The target is a DUF2132 domain-containing protein from a Flavobacteriales bacterium.

Target sequence: MKRKTLVVMILELVEEYGWKELSELTRVSTFRKSPDFTTSLKYLHKTPSAKKKVEDLYFKMVTEKDSGNSIAVFSSVACEVYL

Starting antibody Fv, numbered sequentially along each chain: VH: QVQLPESGPRLVKPSETLSLTCSVSGESITSRYIFWTWIRQHPGKGLEWIGNIFYNGDTNYSPSLKTRLTISIDTSKNQFYLRLNSATAADTAVYYCARLRFTKGEDYDDIGHIDVWGQGTTVTVSS VL: DIVMTQSPLSLPVTPGEPASISCRSSQSYYDEDLKNSADWYLQKPGQSPQLLIYLASKRASGVPDRFSGSGSGTYFTLKISRVEAEDVGVYYCMQDIFLLATFGQGTKVEIK

Here is the predicted structure of the unmutated complex.
């Protein structure tokens, strides 16, 4: 899979989860407090740890859709089990 | 072939709302990786970005216009809209709609480019 | 709040002569994803703008190879190796880092 730009990743993640759930899954409060693309992109660009959380979630989302599997996912925000 | 015709009143009175429509043809307005964009050009002057909208309704606005500006989208009509409240003569310009497109896949740059422009519509704000 | 500053603002040329236009951004983002952060547009008389160069150096479809772009970070250059009469118009640089687009002031290229 070719690397996606941060803009593309955020677009697809927001489309899939929305800003509120994206904040919960990544533990990035900026997505809840300032749910807009410009603020979020500025924050992620300045904050490598948050950028990595977004990248990891994006990769996981893409992998799960490609495989078609329901996979249990543990999150530091809330422990959720996927069927 | 994507086309972006602008429409709306060509004359607006001061203090009234400037309202324009961009009708997207040849492509769905819900196409991924696109921000639908408004740009204006004052008489004899350069290009000024106004704002853009993603098909889910999320917007980004020019800081100088943000307090008066609303950009909205109607996916069922394949249209997006510009509303600029409290118009003044300083809002007289040619208004363009445009397609800001992000390339999927090959480049690592987070930079879009405007690859389609409307023909522009002149709006005059005058008593 | 990124400002794009073009130089020169007016550029009279003789056909066959080279031309060079510069654009400086007020901020530098030296991430690999942002370093090629400028596009170039041409607005010919009476027309809408059209894309010439994107990602600082890539020519848009149908753009002649006499047009070239270079630069990264805060300083970008558009060059026309041999100006033709059809190249007259106003050239704009633009950046859209973080989805906040800003244009340079424009450079008017005209035959002297």
């Amino acid at each position: 899979m070719k690397r996606k730009t941060l803009v593309v990743m955020i677009l697809e993640l927001v489309e899939e989860y929305g800003w509120k759930e994206l904040s919960e899954l990544t533990r990035v409060s900026t997505f809840r407090k300032s749910p807009d693309f410009t603020t979020s992109l500025k924050y992620l660009h300045k904050t490598p740890s948050a950028k990595k959380k977004v990248e990891d979630l994006y990769f996981k989302m893409v992998t799960e859709k490609d495989s078609g599997n329901s996979i249990a996912v543990f999150s530091s925000v809330a422990c959720e089990v996927y069927l | 072939q994507v086309q972006l015709p602008e429409s709306g009143p060509r004359l607006v009175k001061p203090s009234e709302t400037l309202s324009l429509t961009c009708s997207v043809s040849g492509e769905s307005i819900t196409s991924r990786y696109i921000f639908w964009t408004w740009i204006r050009q004052h008489p004899g002057k350069g290009l000024e970005w106004i704002g853009n909208i993603f098909y889910n309704g999320d917007t980004n606005y020019s800081p100088s216009l943000k307090t008066r500006l609303t950009i909205s989208i109607d996916t069922s009509k394949n249209q997006f809209y510009l509303r600029l409240n409290s118009a003044t003569a300083a809002d007289t310009a040619v208004y363009y709609c445009a397609r800001l497109r992000f390339t999927k896949g090959e480049d690592y740059d987070d930079i879009g480019h405007i690859d389609v422009w409307g023909q522009g519509t002149t709006v005059t704000v005058s008593s | 709040d990124i400002v794009m500053t073009q130089s020169p603002l007016s550029l009279p040329v003789t056909p066959g002569e080279p031309a060079s236009i510069s654009c400086r951004s007020s901020q530098s983002y030296y991430d690999e994803d942002l370093k090629n952060s400028a596009d170039w547009y041409l607005q010919k008389p009476g027309q809408s703008p059209q894309l010439l160069i994107y990602l600082a150096s890539k020519r848009a479809s149908g753009v002649p190879d006499r047009f070239s772009g270079s630069g990264s970070g805060t300083y970008f250059t558009l060059k026309i190796s041999r100006v033709e009469a059809e190249d007259v118009g106003v050239y704009y640089c633009m950046q859209d880092i973080f989805l906040l687009a800003t244009f340079g002031q424009g450079t008017k290229v005209e035959i002297k």

All structures and binding outcomes here are computed, not measured.

The first trial swaps heavy-chain Tyr33 to Phe, Tyr108 to Leu and Asp110 to Glu, and light-chain Leu34 to Gly. On the target, Tyr33 hydrogen-bonds to Glu12, Tyr108 rests on Arg3, Asp110 on Thr5 and Val7, and Leu34 on His45. The predicted outcome is a loss of binding. Phe33 lacks the hydroxyl to bond with Glu12, Glu110 keeps only Thr5, and Leu108 and Gly34 find no steady partner. Light-chain salt bridges to the target's Lys51 also disappear, so several losses may contribute.

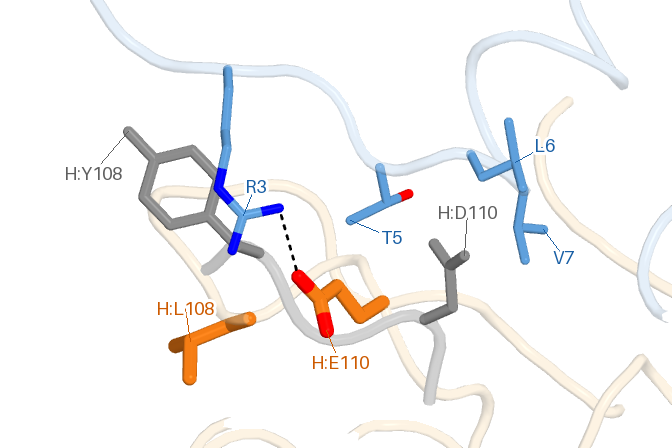
Heavy-chain Asp110 to Glu and Tyr108 to Leu near the target's Arg3, Thr5, Leu6 and Val7, with old side chains gray, new ones orange and target residues blue. Throughout, dashed lines are the polar contacts of just the one model drawn; the discussion ignores those that don't recur across predictions.

The second trial swaps heavy-chain Tyr55 to Leu, Asn56 to Val and Tyr108 to Gln, and light-chain Tyr29 to Trp. Tyr55 hydrogen-bonds to the target's Glu15, while the others respectively graze Val14, rest on Arg3 and lie against His45. The model points to a probable impairment. Leu55 cannot make the hydrogen bond, Val56 and Gln108 lose touch, and Trp29 only brushes His45. No single swap can be blamed.

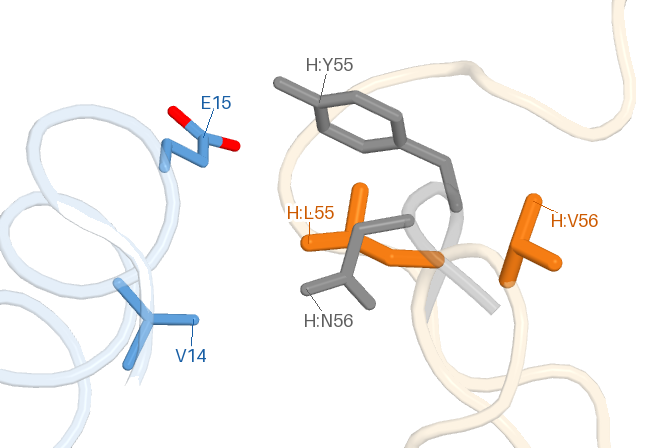
Heavy-chain Tyr55 to Leu and Asn56 to Val near the target's Val14 and Glu15.

The third trial swaps heavy-chain Tyr33, the partner of the target's Glu12, to Thr, and heavy-chain Asn56, at the edge of its Val14, to Pro. Predicted binding is sharply reduced, and the model cannot place the antibody reliably. Threonine may be too short to reach Glu12, or proline may distort CDR-H2.

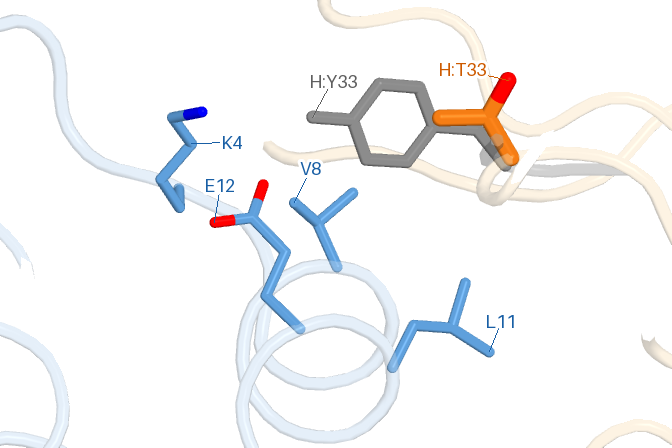
Heavy-chain Tyr33 to Thr, overlaid on the earlier pose, near the target's Lys4, Val8, Leu11 and Glu12.

The fourth trial swaps heavy-chain Phe35 to Pro. This CDR-H1 ring sits against the target's Leu11 and Phe37. Interaction is expected to be disfavoured. The proline holds neither residue, the antibody shifts, and the light-chain salt bridges to the target's Lys51 break. The ring probably anchors the antibody on this hydrophobic patch, though proline may also bend the backbone.

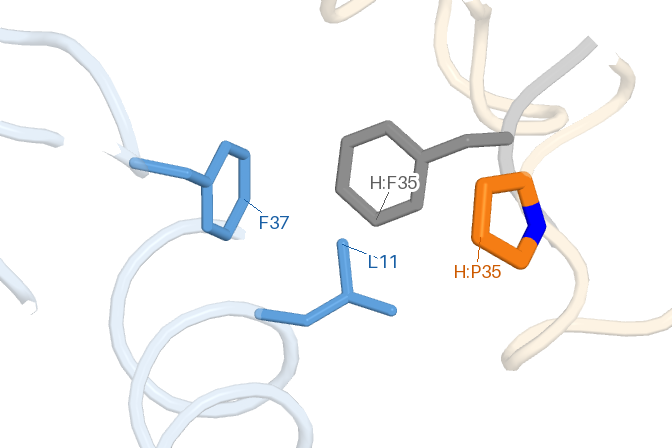
Heavy-chain Phe35 to Pro near the target's Leu11 and Phe37.

The fifth trial swaps heavy-chain Asn56 to Asp, and light-chain Tyr29 to Thr, Phe98 to Val and Leu99 to Phe. On the target, Asn56 grazes Val14, Tyr29 touches His45, Phe98 covers Leu41, Lys42 and His45, and Leu99 meets Phe37 and Leu41. The computed outcome is a large loss of binding. No reliable placement emerges, so any explanation is a guess, but shrinking one CDR-L3 side chain while enlarging its neighbour could spoil their fit against the target helix.

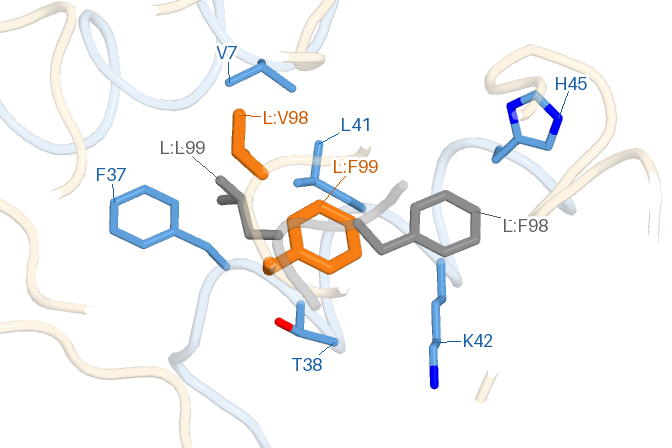
Light-chain Leu99 to Phe and Phe98 to Val, overlaid on the earlier pose, near the target's Val7, Phe37, Thr38, Leu41, Lys42 and His45.

The sixth trial swaps heavy-chain Asp58 to Leu. The aspartate, in CDR-H2, hydrogen-bonds to the target's Trp19 and touches Phe37. The prediction is a probable impairment. Leucine contacts both rings but forfeits the hydrogen bond, and heavy-chain Phe54 loses the target's Phe37. Despite its aromatic surroundings, this position seems to need a polar group.

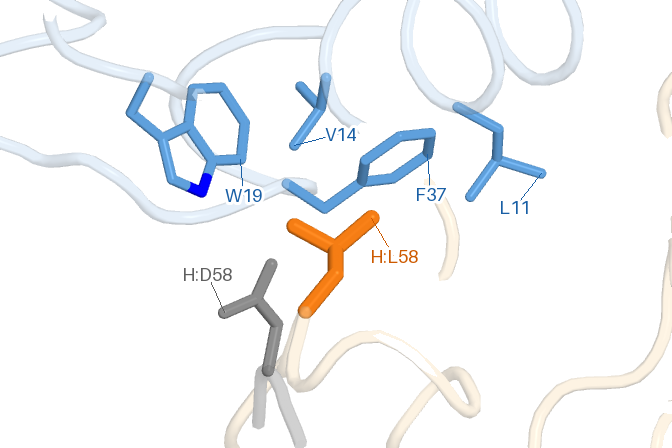
Heavy-chain Asp58 to Leu near the target's Leu11, Val14, Trp19 and Phe37.

The seventh trial swaps only heavy-chain Tyr108, which rests on the target's Arg3, to Leu. Modelled binding is essentially unchanged. Here leucine keeps the Arg3 contact, suggesting that the ring is dispensable and that this swap alone does not explain the first trial.

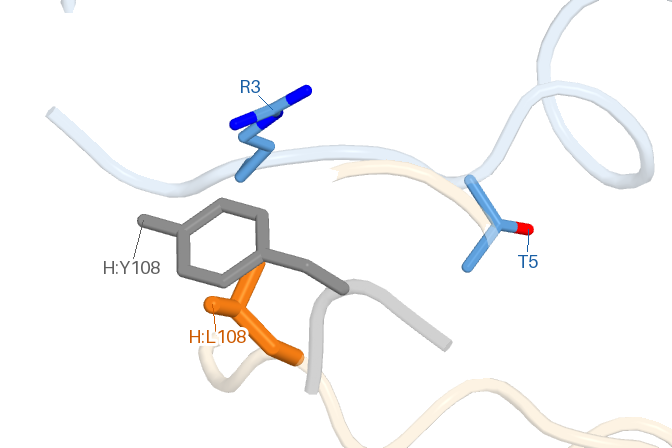
Heavy-chain Tyr108 to Leu near the target's Arg3 and Thr5.

The eighth trial swaps heavy-chain Tyr33 to His and Asp58 to Asn, where the old residues hydrogen-bond to the target's Glu12 and Trp19 respectively. Interaction is predicted to be favoured, and both swaps carry forward into the best design so far. Both bonds survive, and Asn58 adds one to the backbone of the target's Pro35, plausibly because an amide can donate a hydrogen bond where a carboxylate cannot. Heavy-chain Asp110 also gains a salt bridge to the target's Lys4. The credit belongs to the pair.

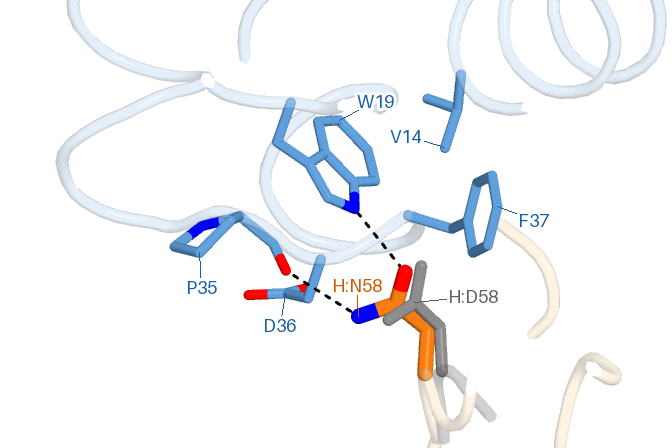
Heavy-chain Asp58 to Asn near the target's Val14, Trp19, Pro35, Asp36 and Phe37.

The ninth trial swaps heavy-chain Phe54 and Phe102 each to Leu, and light-chain Glu32 to Ile and Leu100 to Phe. On the target, Phe54 spans Leu11, Glu15 and Phe37, Phe102 covers Val7 and Val8, Glu32 pairs with Arg3, and Leu100 touches Thr38. The outcome is a predicted loss of binding. Phe100 keeps its contact, but Leu54 retains only Phe37, Leu102 scarcely reaches the target, and Ile32 gives up the salt bridge. Thinner packing probably contributes, as may the lost hydrogen bonds to the target's Glu12 and Pro35.

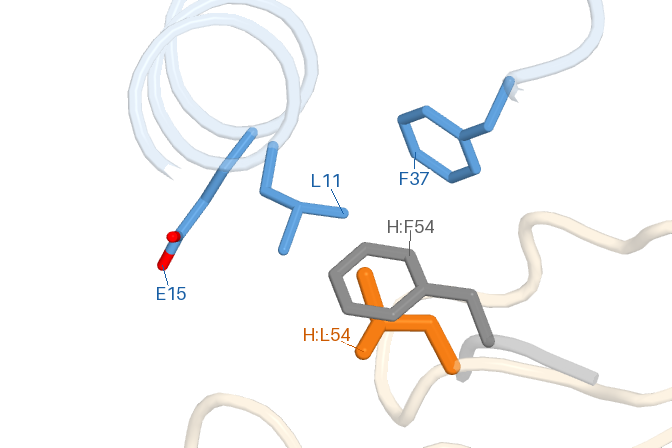
Heavy-chain Phe54 to Leu near the target's Leu11, Glu15 and Phe37.

The tenth trial swaps light-chain Phe98 to Tyr. The old residue lies along the target's Leu41, Lys42 and His45, with a backbone hydrogen bond to Thr38. The model calls this a probable wash, and the swap is set aside. Tyrosine keeps these contacts and hydrogen-bonds to His45, a gain perhaps offset by light-chain Glu32 losing its salt bridge to the target's Arg3.

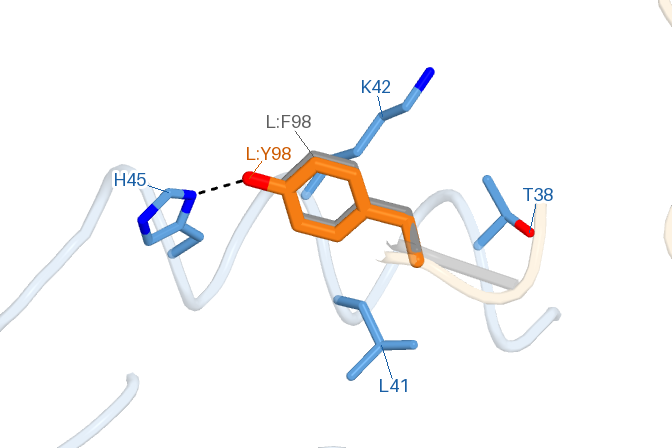
Light-chain Phe98 to Tyr near the target's Thr38, Leu41, Lys42 and His45.

The eleventh trial swaps heavy-chain Phe54, which touches the target's Leu11, Glu15 and Phe37, to Tyr. Computed binding stays about level, so Phe54 remains. The new hydroxyl bonds to Glu15, but heavy-chain Tyr55 loses its own bond there. One donor appears simply to replace another.

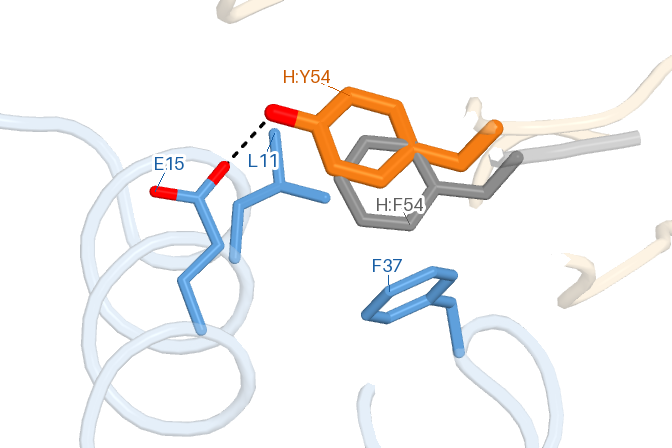
Heavy-chain Phe54 to Tyr near the target's Leu11, Glu15 and Phe37.

The twelfth trial swaps heavy-chain Tyr55, which lies against the target's Glu15 and hydrogen-bonds to it, to Val. Interaction is expected to be unaffected, and the swap is not kept. Valine makes no lasting contact, so the tyrosine's bond seems worth little, perhaps because water competes for the carboxylate.

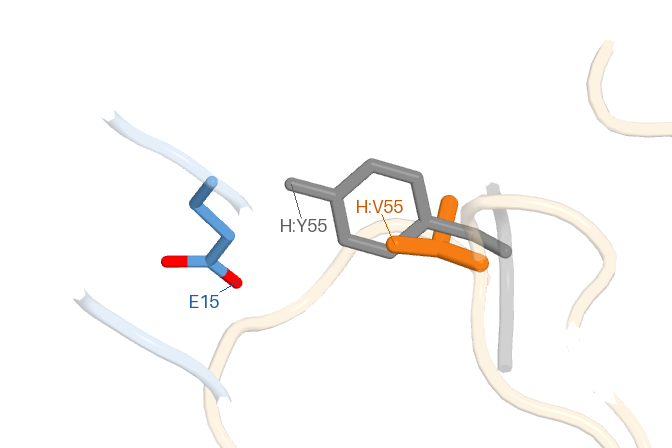
Heavy-chain Tyr55 to Val near the target's Glu15.

The thirteenth trial swaps the same heavy-chain Tyr55, beside the target's Glu15, to Lys. The modelled outcome is a gain in binding, making this the best design so far. Lysine lies against Glu15 and forms a salt bridge with it. Since tyrosine and valine fare alike, the positive charge is the likely advantage.

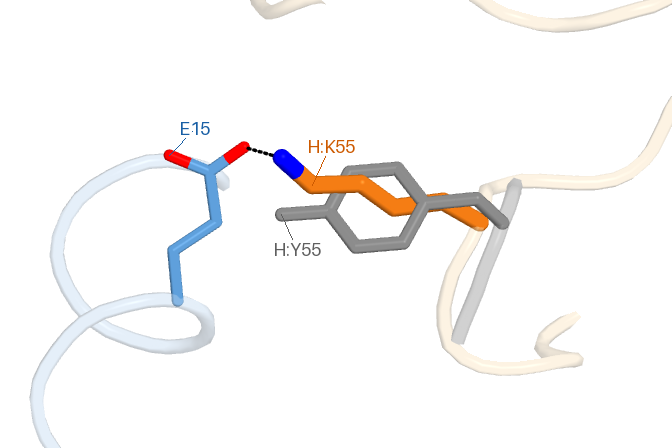
Heavy-chain Tyr55 to Lys near the target's Glu15.

The fourteenth trial swaps heavy-chain Phe54 to Tyr, Gly105 to Tyr and Asp110 to Gly, and light-chain Phe98 to Tyr. The two phenylalanines cover the target's Leu11 and His45 regions respectively, Gly105 grazes its Lys2, and Asp110 engages its Lys4, Thr5 and Val8. The prediction is a probable improvement, and all four swaps enter the best design so far.

Tyr54 and Tyr98 hydrogen-bond to the target's Glu15 and His45, Tyr105 has no steady partner, and Gly110 keeps only a backbone bond to Thr5. Meanwhile heavy-chain Glu106 and Asp107 gain backbone-mediated hydrogen bonds to the target's Lys2 and Arg3. Because Tyr54 and Tyr98 are each neutral alone in an earlier design, CDR-H3 settling along the target's N-terminal segment is a plausible explanation, though no swap is isolated here.

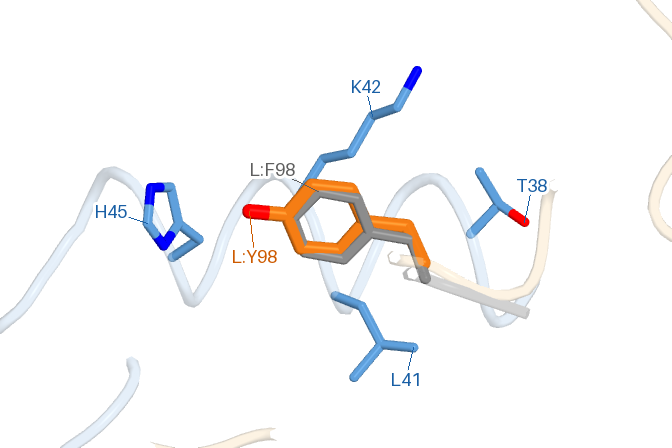
Light-chain Phe98 to Tyr near the target's Thr38, Leu41, Lys42 and His45.

The fifteenth trial swaps heavy-chain Asn58 and Gly110 each back to Asp. Asn58 hydrogen-bonds to the target's Trp19 and Pro35, and Gly110 to its Thr5. Predicted binding is greatly reduced. Asp58 loses the Pro35 bond, and although Asp110 regains the Lys4 salt bridge, it and heavy-chain Asp109 lose their backbone bonds to the target's Thr5. These backbone interactions may matter more than the recovered charge pair, but the two swaps cannot be separated.

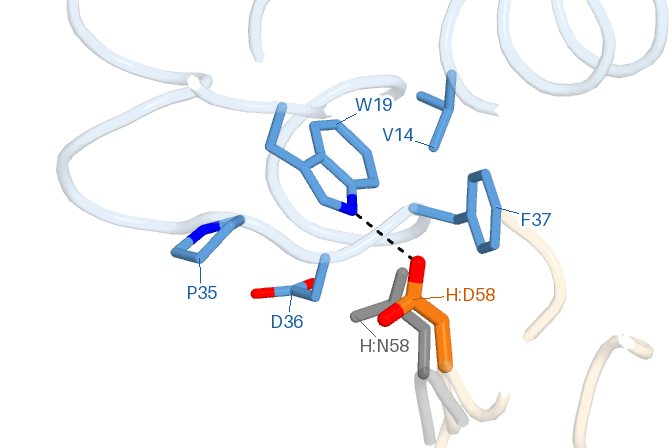
Heavy-chain Asn58 to Asp near the target's Val14, Trp19, Pro35, Asp36 and Phe37.

The sixteenth trial swaps heavy-chain Phe35, seated on the target's Leu11 and Phe37, to Tyr. Interaction is predicted to be strongly disfavoured. Tyr35 keeps only Phe37, and CDR-H3 loses backbone bonds to the target's Lys2, Arg3 and Thr5. The hydrophobic patch probably has neither room nor a partner for the hydroxyl. With the proline result, this suggests a need for a wholly nonpolar side chain of just this size.

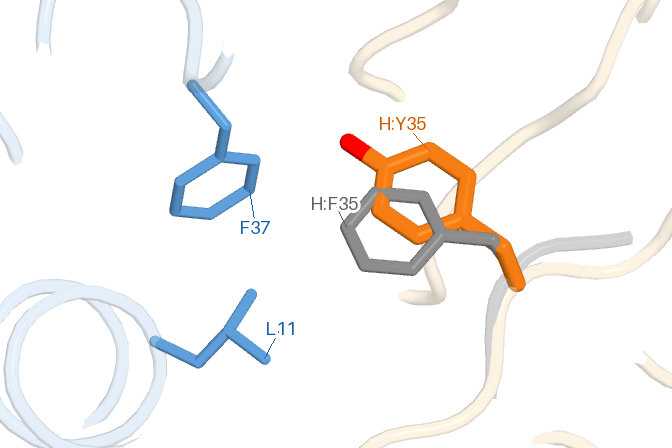
Heavy-chain Phe35 to Tyr near the target's Leu11 and Phe37.

The seventeenth trial swaps heavy-chain Asn56 to Met and Gly110 to Phe. Asn56 skims the target's Val14, Trp19 and Phe37, while Gly110 bonds to its Thr5. The computed outcome is a loss of binding. Met56 now touches Val14 and Glu15, and Phe110 touches Lys4 and Val8, but heavy-chain Asn58 loses its bond to the target's Trp19 and CDR-H3 loses bonds to Lys2 and Arg3. The added bulk seems to displace more useful interactions.

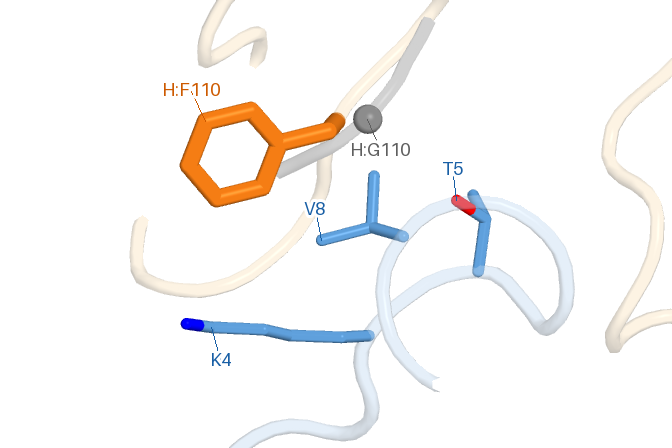
Heavy-chain Gly110 to Phe near the target's Lys4, Thr5 and Val8.

The best design overall comes from the fourteenth trial and is predicted to bind far better than the starting antibody, with a confidently modelled interface. It carries heavy-chain His33, Tyr54, Lys55, Asn58, Tyr105 and Gly110, and light-chain Tyr98.

Its sequence: VH: QVQLPESGPRLVKPSETLSLTCSVSGESITSRHIFWTWIRQHPGKGLEWIGNIYKNGNTNYSPSLKTRLTISIDTSKNQFYLRLNSATAADTAVYYCARLRFTKYEDYDGIGHIDVWGQGTTVTVSS VL: DIVMTQSPLSLPVTPGEPASISCRSSQSYYDEDLKNSADWYLQKPGQSPQLLIYLASKRASGVPDRFSGSGSGTYFTLKISRVEAEDVGVYYCMQDIYLLATFGQGTKVEIK

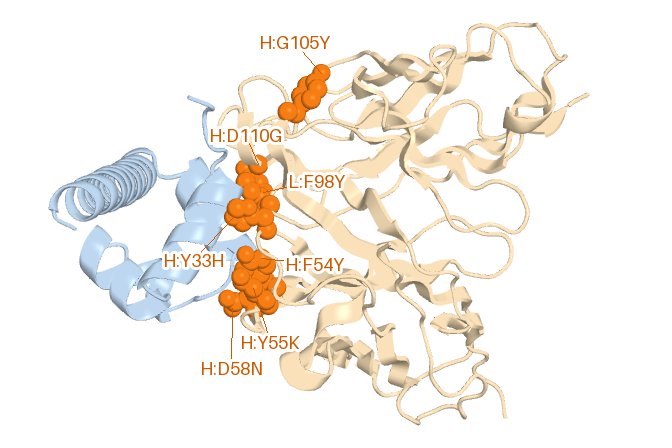
The whole final complex, with the target pale blue, the antibody pale orange and side chains that differ from the start as orange spheres.

For this target, the predictions favour a hydrophobic centre ringed by polar partners. The target's Leu11 and Phe37 are best covered by Phe at heavy-chain 35 and Phe or Tyr at 54. Its acidic Glu12 and Glu15 suit a hydrogen-bond donor such as His at heavy-chain 33 and a positive charge at 55, while its Trp19 and Pro35 backbone suit an amide at 58. The helix bearing Leu41 and His45 takes an aromatic ring at light-chain 98 beside Leu99, and the segment from Lys2 to Thr5 pairs with the CDR-H3 backbone, with Gly at heavy-chain 110 in the best design.

The predictions argue against Pro or Tyr at heavy-chain 35 and Leu at 58. Less certainly, since these changes appear only alongside others, they discourage replacing heavy-chain Asn56, adding bulk at heavy-chain 110, and shrinking the rings at heavy-chain 54 and 102 or light-chain 98.